User: The target is a Knr4/Smi1-like domain-containing protein from Bacteroidota.

Target sequence: MNLLSQHLQFITKKSDHETLNKRFQTRYSYLPDDYLAFLKTYSLLTNQSDTTWFNSIADFNETNDENDFKWNEFEIQSLDAFDGDVEIEQEVKNFWNKHIPIILSVKKGYSYFAINVSEENFGKIYYGDEPEFEEAVLVSNSFTSFIEAIQNKSLKKEYLDLF

Starting minibinder: MIFKLIFALRKKLNKSEYLIIYEEFQKELAKLALQFLRKAKNGELSDEELEEIKEIIDELYELKNDESTLEKYKDFIQYRIDILEEIAYGQ

Predicted complex (target, then binder):
């Protein structure tokens, strides 16, 4: 994890002991251990241009005053686009109930990486982008493997270019 | 409406005003792109809607080339143009 700041020139700030609040834990009651350990390490982790960032515990708790995007902004946008269409709204909610957005990017349009928390795909990392955010593709089998792939530059160039 | 936001971004704005309007513009455009794409996939995109997409594309090219448009935003505008061109001309 420390290699992100050394190798990719990320701007970092260490955690201040904040924990995930009850609202978040009610929706996402069980997280992969490697991701949870990461969340406890950093309160700020962004690329040099501040266009791609990891969601922090403060972002998930909605206690971050910097207000650029909510941690679930792309879920909000998808729901807003289909307000009143119950079937599509349920599809969007079902997707985001299983996927925690761990990285948001505005570098090349709106995109994200998410960690899956369903039993079937627990801990797997997915990528999605606008306009259909919920059409996500598998990127890595775990958070640890994903971070290693960033450090080793073994991800697709289009993903690496976001950092 | 998206045309009002595009028009506002071409006016003389201070940096803070520009950034606020630009964020609203990007969110509104992402919403429209999603709505148009869903309709196109379902075969529900009307001729009138197709022409609206083409007008938005034309206005986005004008915005990209406008003197008021900061260089760092031109790639973002082009990204949106590419999405809409796929919907309008890639069918």
């Amino acid at each position: 994890m420390n290699l992100l700041s050394q190798h990719l020139q990320f701007i970092t700030k260490k955690s201040d002991h904040e924990t995930l609040n009850k609202r978040f834990q009610t929706r996402y009651s069980y997280l992969p251990d490697d991701y949870l350990a990461f969340l406890k390490t950093y309160s700020l982790l962004t690329n040099q241009s501040d266009t791609t960032w990891f969601n922090s515990i403060a972002d998930f708790n909605e206690t971050n005053d910097e207000n650029d995007f909510k941690w679930n902004e792309f879920e909000i946008q998808s729901l807003d686009a289909f307000d009143g269409d119950v079937e599509i709204e349920q599809e969007v909610k079902n997707f985001w109930n299983k996927h925690i957005p761990i990285i948001l990017s505005v570098k090349k349009g709106y995109s994200y990486f998410a960690i899956n928390v369903s039993e079937e795909n627990f801990g797997k990392i997915y990528y999605g982008d606008e306009p259909e955010f919920e059409e996500a593709v598998l990127v890595s089998n775990s958070f640890t493997s994903f971070i290693e792939a960033i450090q080793n530059k073994s991800l697709k160039k289009e993903y690496l270019d976001l950092f | 409406m998206i045309f009002k936001l595009i028009f506002a971004l071409r006016k003389k704005l201070n940096k803070s005003e520009y950034l606020i309007i630009y964020e609203e513009f990007q969110k509104e455009l992402a919403k429209l792109a999603l709505q148009f794409l869903r309709k196109a996939k379902n075969g529900e995109l009307s001729d009138e809607e197709l022409e609206e997409i083409k007008e938005i594309i034309d206005e986005l090219y004008e915005l990209k080339n406008d003197e008021s448009t900061l260089e760092k935003y031109k790639d973002f505008i082009q990204y949106r143009i590419d999405i809409l061109e796929e919907i309008a001309y890639g069918q």

Expert: All structures and binding outcomes here are computed predictions, not measurements.

User: Do the binder edits p.Lys31Leu, p.Arg80Ser and p.Ile83Gln together weaken the interaction?

Expert: Yes, predicted binding is far weaker. In the starting binder, Lys31 and Arg80 form salt bridges with target Asp80 and Glu130, while Ile83 rests against target Glu130 and Pro131. The variant cannot be placed reliably, perhaps because it loses two positive charges facing an acidic surface.

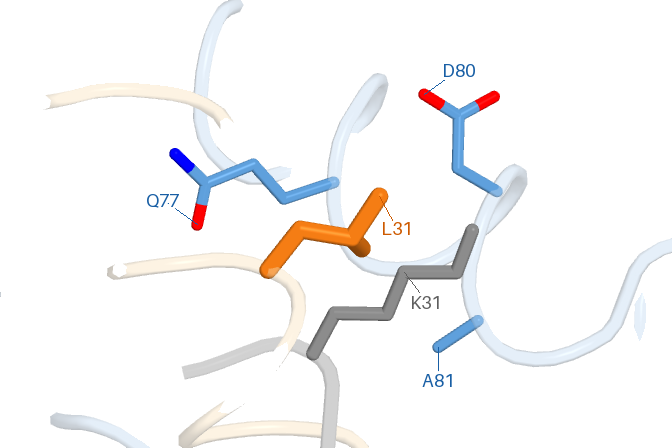
The p.Lys31Leu site by target Gln77, Asp80 and Ala81, with the old side chain gray, the new one orange and target residues blue. The close-ups each come from a single predicted structure, whose polar contacts are dashed; the discussion ignores those that don't recur across predictions.

User: How would you categorise p.Gln35Glu?

Expert: As strongly affinity-reducing in the prediction. Binder Gln35, in helix 2, touches target Ala81 and hydrogen-bonds to its backbone. Glutamate yields no dependable binding arrangement. It cannot donate a hydrogen bond, and nearby target Asp80 may repel it.

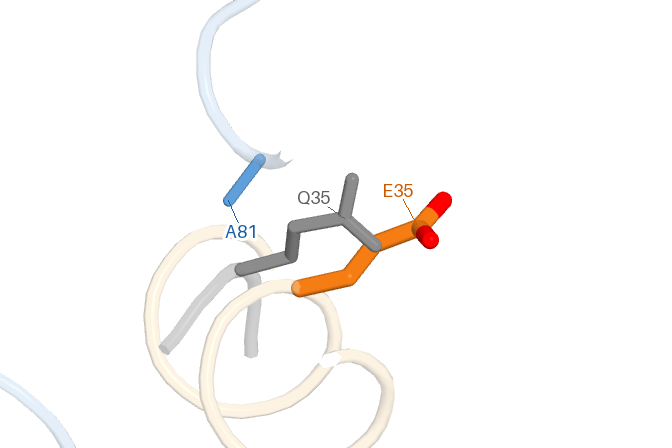
The p.Gln35Glu site beside target Ala81.

User: Where does p.Leu34Met stand relative to the running best?

Expert: Far ahead of the start in predicted binding, so it becomes the running best. Binder Leu34, in helix 2, contacts target Ala81, Phe82, Pro131 and Glu132. Methionine gives up Glu132, keeps the others and adds target Gln77, Ser78 and Phe133. Its longer, flexible side chain seems to fit this partly hydrophobic pocket better.

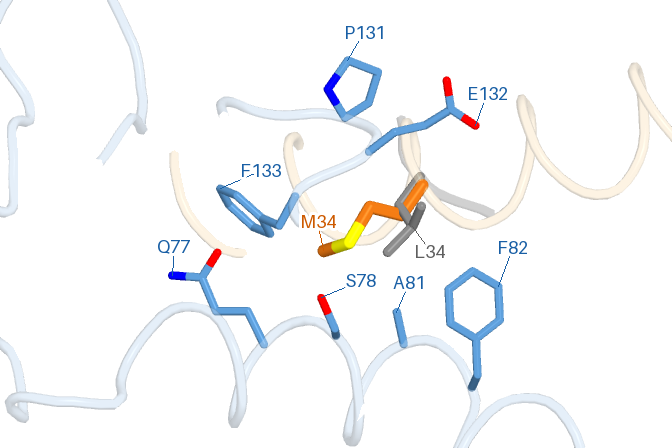
The p.Leu34Met site among target Gln77, Ser78, Ala81, Phe82, Pro131 and Phe133.

User: Do p.Ala33Ile, p.Met34Val and p.Arg38Tyr weaken the interaction?

Expert: Yes, modelled binding drops sharply. Binder Ile33 gains packing against target Pro131, but the short Val34 misses target Gln77, Ser78 and Phe133. Binder Tyr38 retains arginine's contacts with target Phe82 and Ile88 but loses its salt bridge to Glu91. Either loss could contribute.

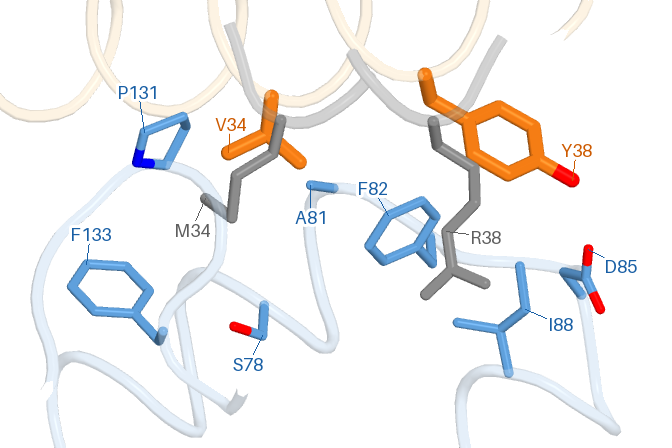
The p.Met34Val and p.Arg38Tyr sites with target Ala81, Phe82, Ile88 and Pro131.

User: Which category fits p.Lys31Pro, p.Lys41Val and p.Phe76Tyr together?

Expert: Affinity-reducing, by a large predicted margin. Binder Lys31 and Lys41 pair with target Asp80 and Glu132, and binder Phe76 touches target Lys107. No reliable complex emerges for the variant. Both charges are gone and proline may distort helix 2, but the trial cannot separate these effects.

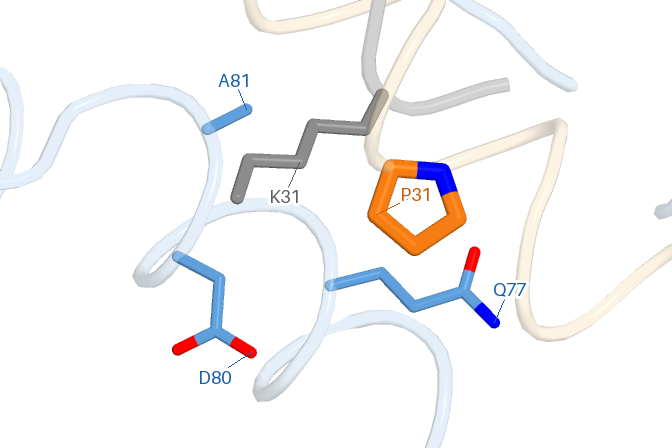
The p.Lys31Pro site near target Gln77, Asp80 and Ala81.

User: Where does a variant with p.Gln26Phe, p.Gln35Arg and p.Ser68Asn stand?

Expert: Ahead in predicted binding, and all three edits join p.Leu34Met in the running best. Binder Phe26 lies against target Tyr110, which glutamine only grazes. Binder Arg35 keeps the hydrogen bond to target Ala81's backbone and adds contact with Phe82. Either could explain the gain, whereas binder loop position 68 makes no lasting target contact before or after.

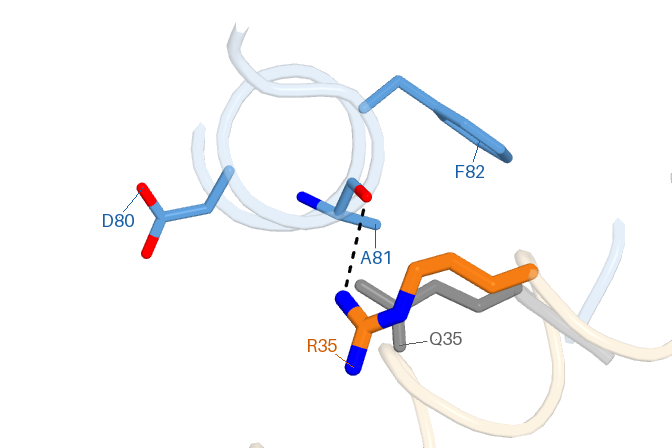
The p.Gln35Arg site with target Asp80, Ala81 and Phe82.

User: Does p.Arg80Tyr weaken the interaction?

Expert: Yes, it is predicted to weaken it greatly. Binder Arg80, in helix 4, forms a salt bridge with target Glu130 and a hydrogen bond to the backbone of target Lys108. With tyrosine, the binder's placement is uncertain. This lone edit suggests that a neutral ring cannot replace arginine's charge and hydrogen bonding.

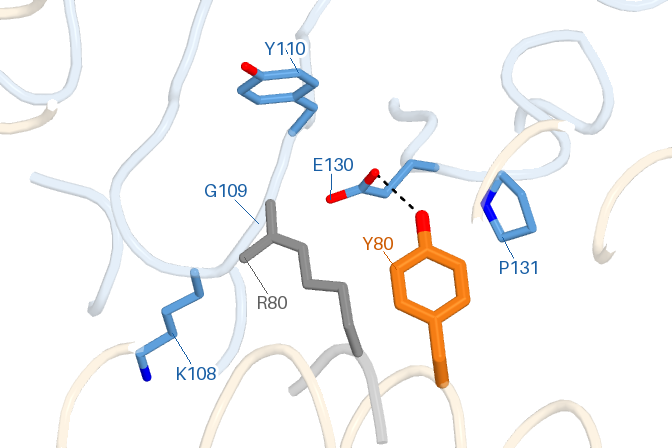
The p.Arg80Tyr site near target Lys108, Gly109, Tyr110 and Glu130.

User: Categorise the combination of p.Glu23Lys, p.Phe26His and p.Ile83Val.

Expert: Strongly affinity-reducing, as computed. Binder Lys23 turns a like-charge encounter with target Asp68 into a salt bridge, but loses glutamate's packing against Asp68 and Phe69. Binder His26 hardly reaches target Tyr110, and binder Val83 keeps target Pro131 but loses Glu130. The lost packing may outweigh the improved charge pairing.

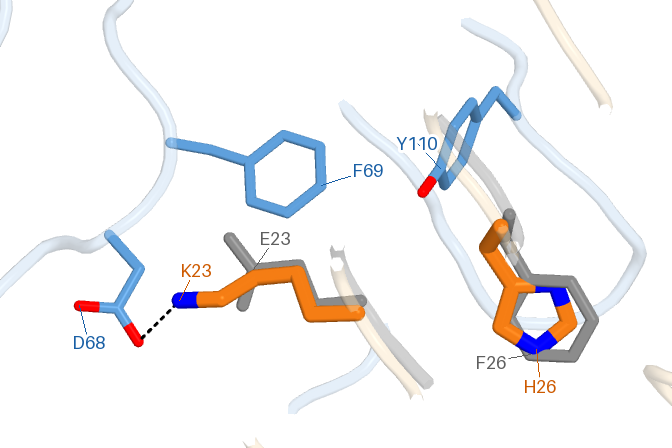
The p.Glu23Lys and p.Phe26His sites with target Asp68, Phe69 and Tyr110.

User: How does p.Tyr79Ser compare with the running best?

Expert: It falls far behind in predicted binding. Binder Tyr79, in helix 4, lies against target Lys108, Gly109 and Glu130. Serine trades that packing for a hydrogen bond to Lys108's backbone, and binder Arg38 loses its salt bridge to target Glu91. Serine is probably too small to cover this loop.

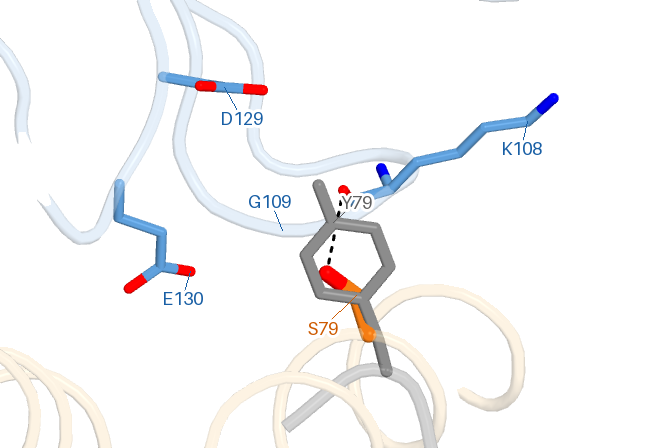
The p.Tyr79Ser site by target Lys108, Gly109, Asp129 and Glu130.

User: Does p.Lys27Ile weaken the interaction?

Expert: No, predicted binding is essentially unaffected, and the running best keeps Lys27. That helix 2 lysine touches target Phe69 and Tyr110 and pairs with Glu73. Isoleucine contacts target Gln77 and Tyr110 instead, while binder Lys31 loses its salt bridge to target Asp80. Nonpolar packing may offset the lost charge pairs.

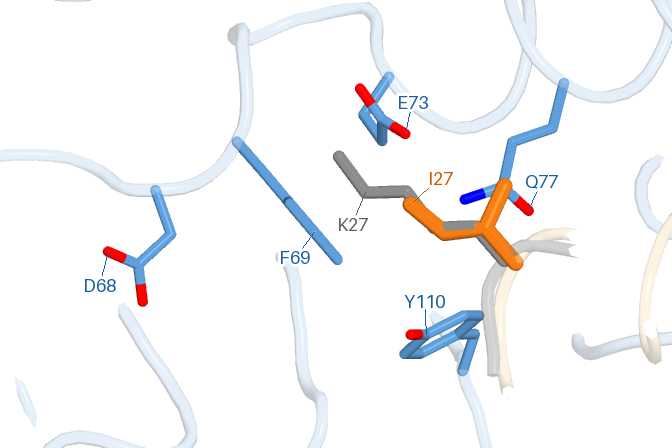
The p.Lys27Ile site among target Phe69, Glu73, Gln77 and Tyr110.

User: How would you categorise p.Glu23Ala, p.Lys27Glu and p.Phe76Ile together?

Expert: As affinity-reducing in the prediction. Binder Ala23 loses the packing against target Asp68 and Phe69. Binder Glu27 touches target Gln77, but replaces a salt bridge with likely repulsion from target Glu73 and Asp80. Binder position 76 only skims the target either way.

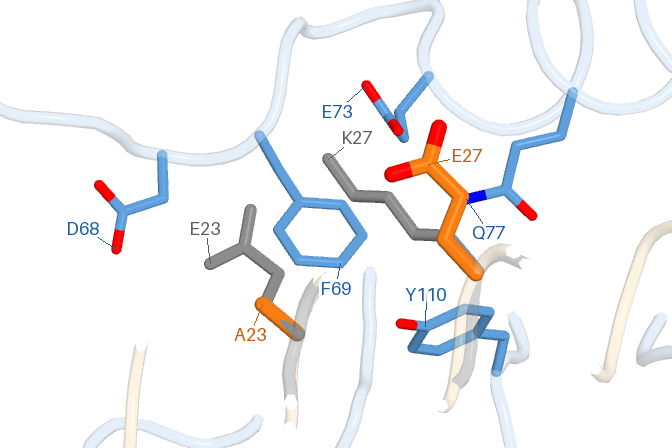
The p.Lys27Glu and p.Glu23Ala sites with target Asp68, Phe69, Glu73 and Gln77.

User: Where do p.Lys27Thr, p.Met34Val and p.Phe76Trp leave the design?

Expert: Far behind the running best in modelled binding. The edits remove the lysine that pairs with target Glu73, shorten the pocket-filling methionine and enlarge a peripheral residue. Valine at binder position 34 again accompanies a large loss, but without a trustworthy complex, contacts cannot identify the cause.

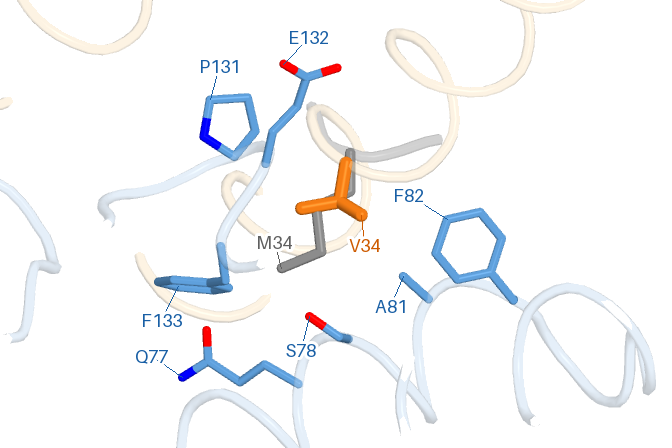
The p.Met34Val site among target Gln77, Ser78, Ala81, Phe82, Pro131 and Phe133.

User: Do p.Arg35Ile, p.Leu37Lys and p.Lys41Met weaken the interaction?

Expert: Yes, expected binding is much weaker. Binder Ile35 still touches target Ala81 but loses the backbone hydrogen bond and the Phe82 contact. Binder Met41 forfeits the salt bridge to target Glu132, and binder Lys37 touches target Pro131 and Glu132 without restoring it. The missing polar interactions are plausible causes.

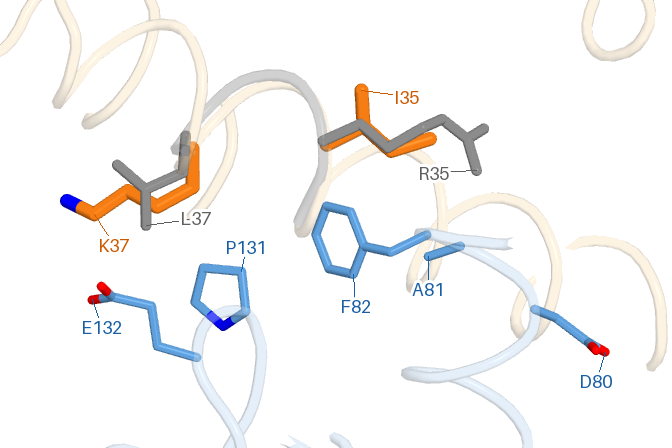
The p.Arg35Ile and p.Leu37Lys sites with target Ala81, Phe82, Pro131 and Glu132.

User: Which category fits p.Ala33Pro?

Expert: Affinity-reducing, with a large predicted loss. Both residues merely brush target Pro131, but binder Phe26 and Lys27 lose their packing against target Tyr110. Proline lacks the backbone hydrogen a helix relies on, so it may distort helix 2 and shift these contacts.

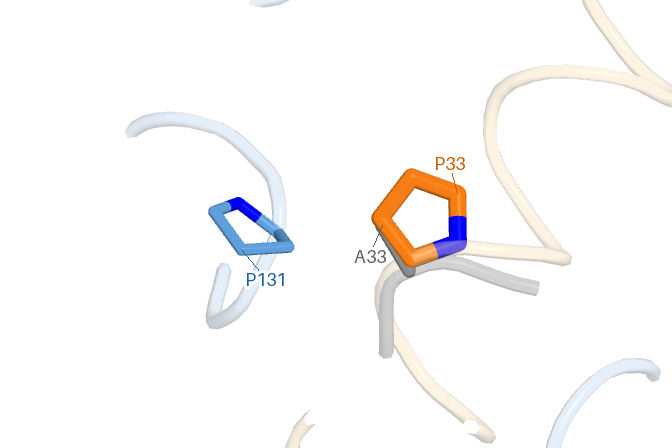
The p.Ala33Pro site beside target Pro131.

User: Where does p.Tyr79Val stand?

Expert: Far behind the running best in predicted binding. Valine keeps contact with target Lys108 and Gly109 but loses Glu130. Binder Phe26 and Lys27 also slip off target Tyr110, and binder Arg38 loses its bridge to target Glu91. A short side chain that branches near the backbone may seat helix 4 poorly.

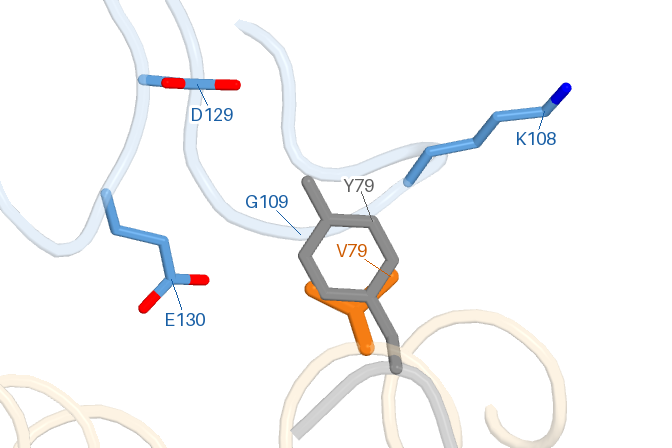
The p.Tyr79Val site by target Lys108, Gly109, Asp129 and Glu130.

User: Do p.Tyr22Met, p.Phe76Asp and p.Tyr79Leu weaken the interaction?

Expert: No, the predicted interaction tightens, and all three enter the running best. Binder Leu79 contacts target Lys108 and Gly109 without reaching Glu130, just as valine does. Binder position 22 has no stable target contact either way, and Asp76, like phenylalanine, only grazes the target. The contacts therefore don't explain the gain. Leucine suits helices better than valine, and aspartate may complement target Lys107, but no edit is isolated.

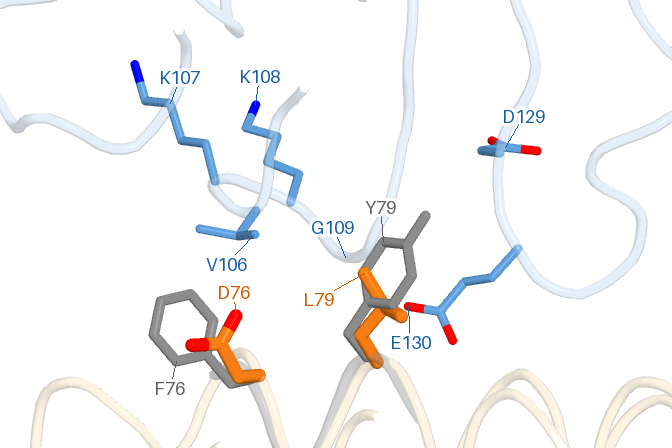
The p.Tyr79Leu and p.Phe76Asp sites with target Val106, Lys107, Lys108, Gly109 and Glu130.

User: Which design is best overall?

Expert: The one carrying p.Tyr22Met, p.Gln26Phe, p.Leu34Met, p.Gln35Arg, p.Ser68Asn, p.Phe76Asp and p.Tyr79Leu, which is predicted to bind far better than the start.

Its sequence: MIFKLIFALRKKLNKSEYLIIMEEFFKELAKLAMRFLRKAKNGELSDEELEEIKEIIDELYELKNDENTLEKYKDDIQLRIDILEEIAYGQ

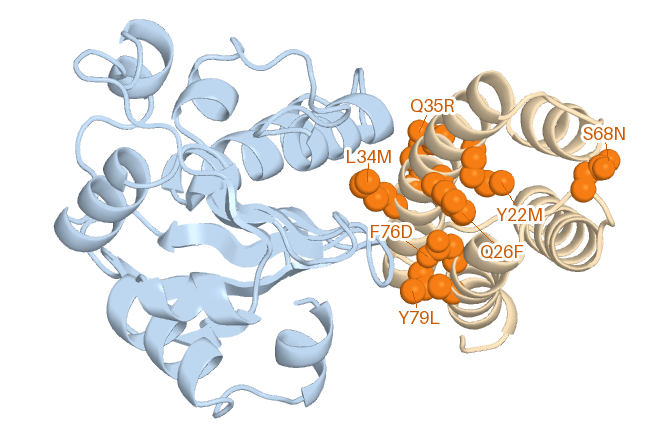
The whole final complex, with the target pale blue, the binder pale orange and side chains that differ from the start as orange spheres.

User: What does this target want from a binder?

Expert: The predictions favor hydrophobic packing bordered by positive charges. On binder helix 2, the clearest preference is for flexible Met34 in the pocket around target Phe82, Pro131 and Phe133. Grouped edits also support Phe26 against target Tyr110 and Arg35 as a hydrogen-bond donor to target Ala81. Binder Lys31, Arg38 and Lys41 meet target Asp80, Glu91 and Glu132, while binder position 27 accepts lysine or isoleucine.

On helix 4, the predictions favor Arg80 paired with target Glu130, leucine or tyrosine at 79 over target Lys108 and Gly109, and probably Ile83 against target Pro131.

They disfavor proline in binder helix 2, glutamate at 35, serine or valine at 79, and tyrosine at 80. On evidence from combined edits only, they also disfavor valine at 34 and glutamate at 27.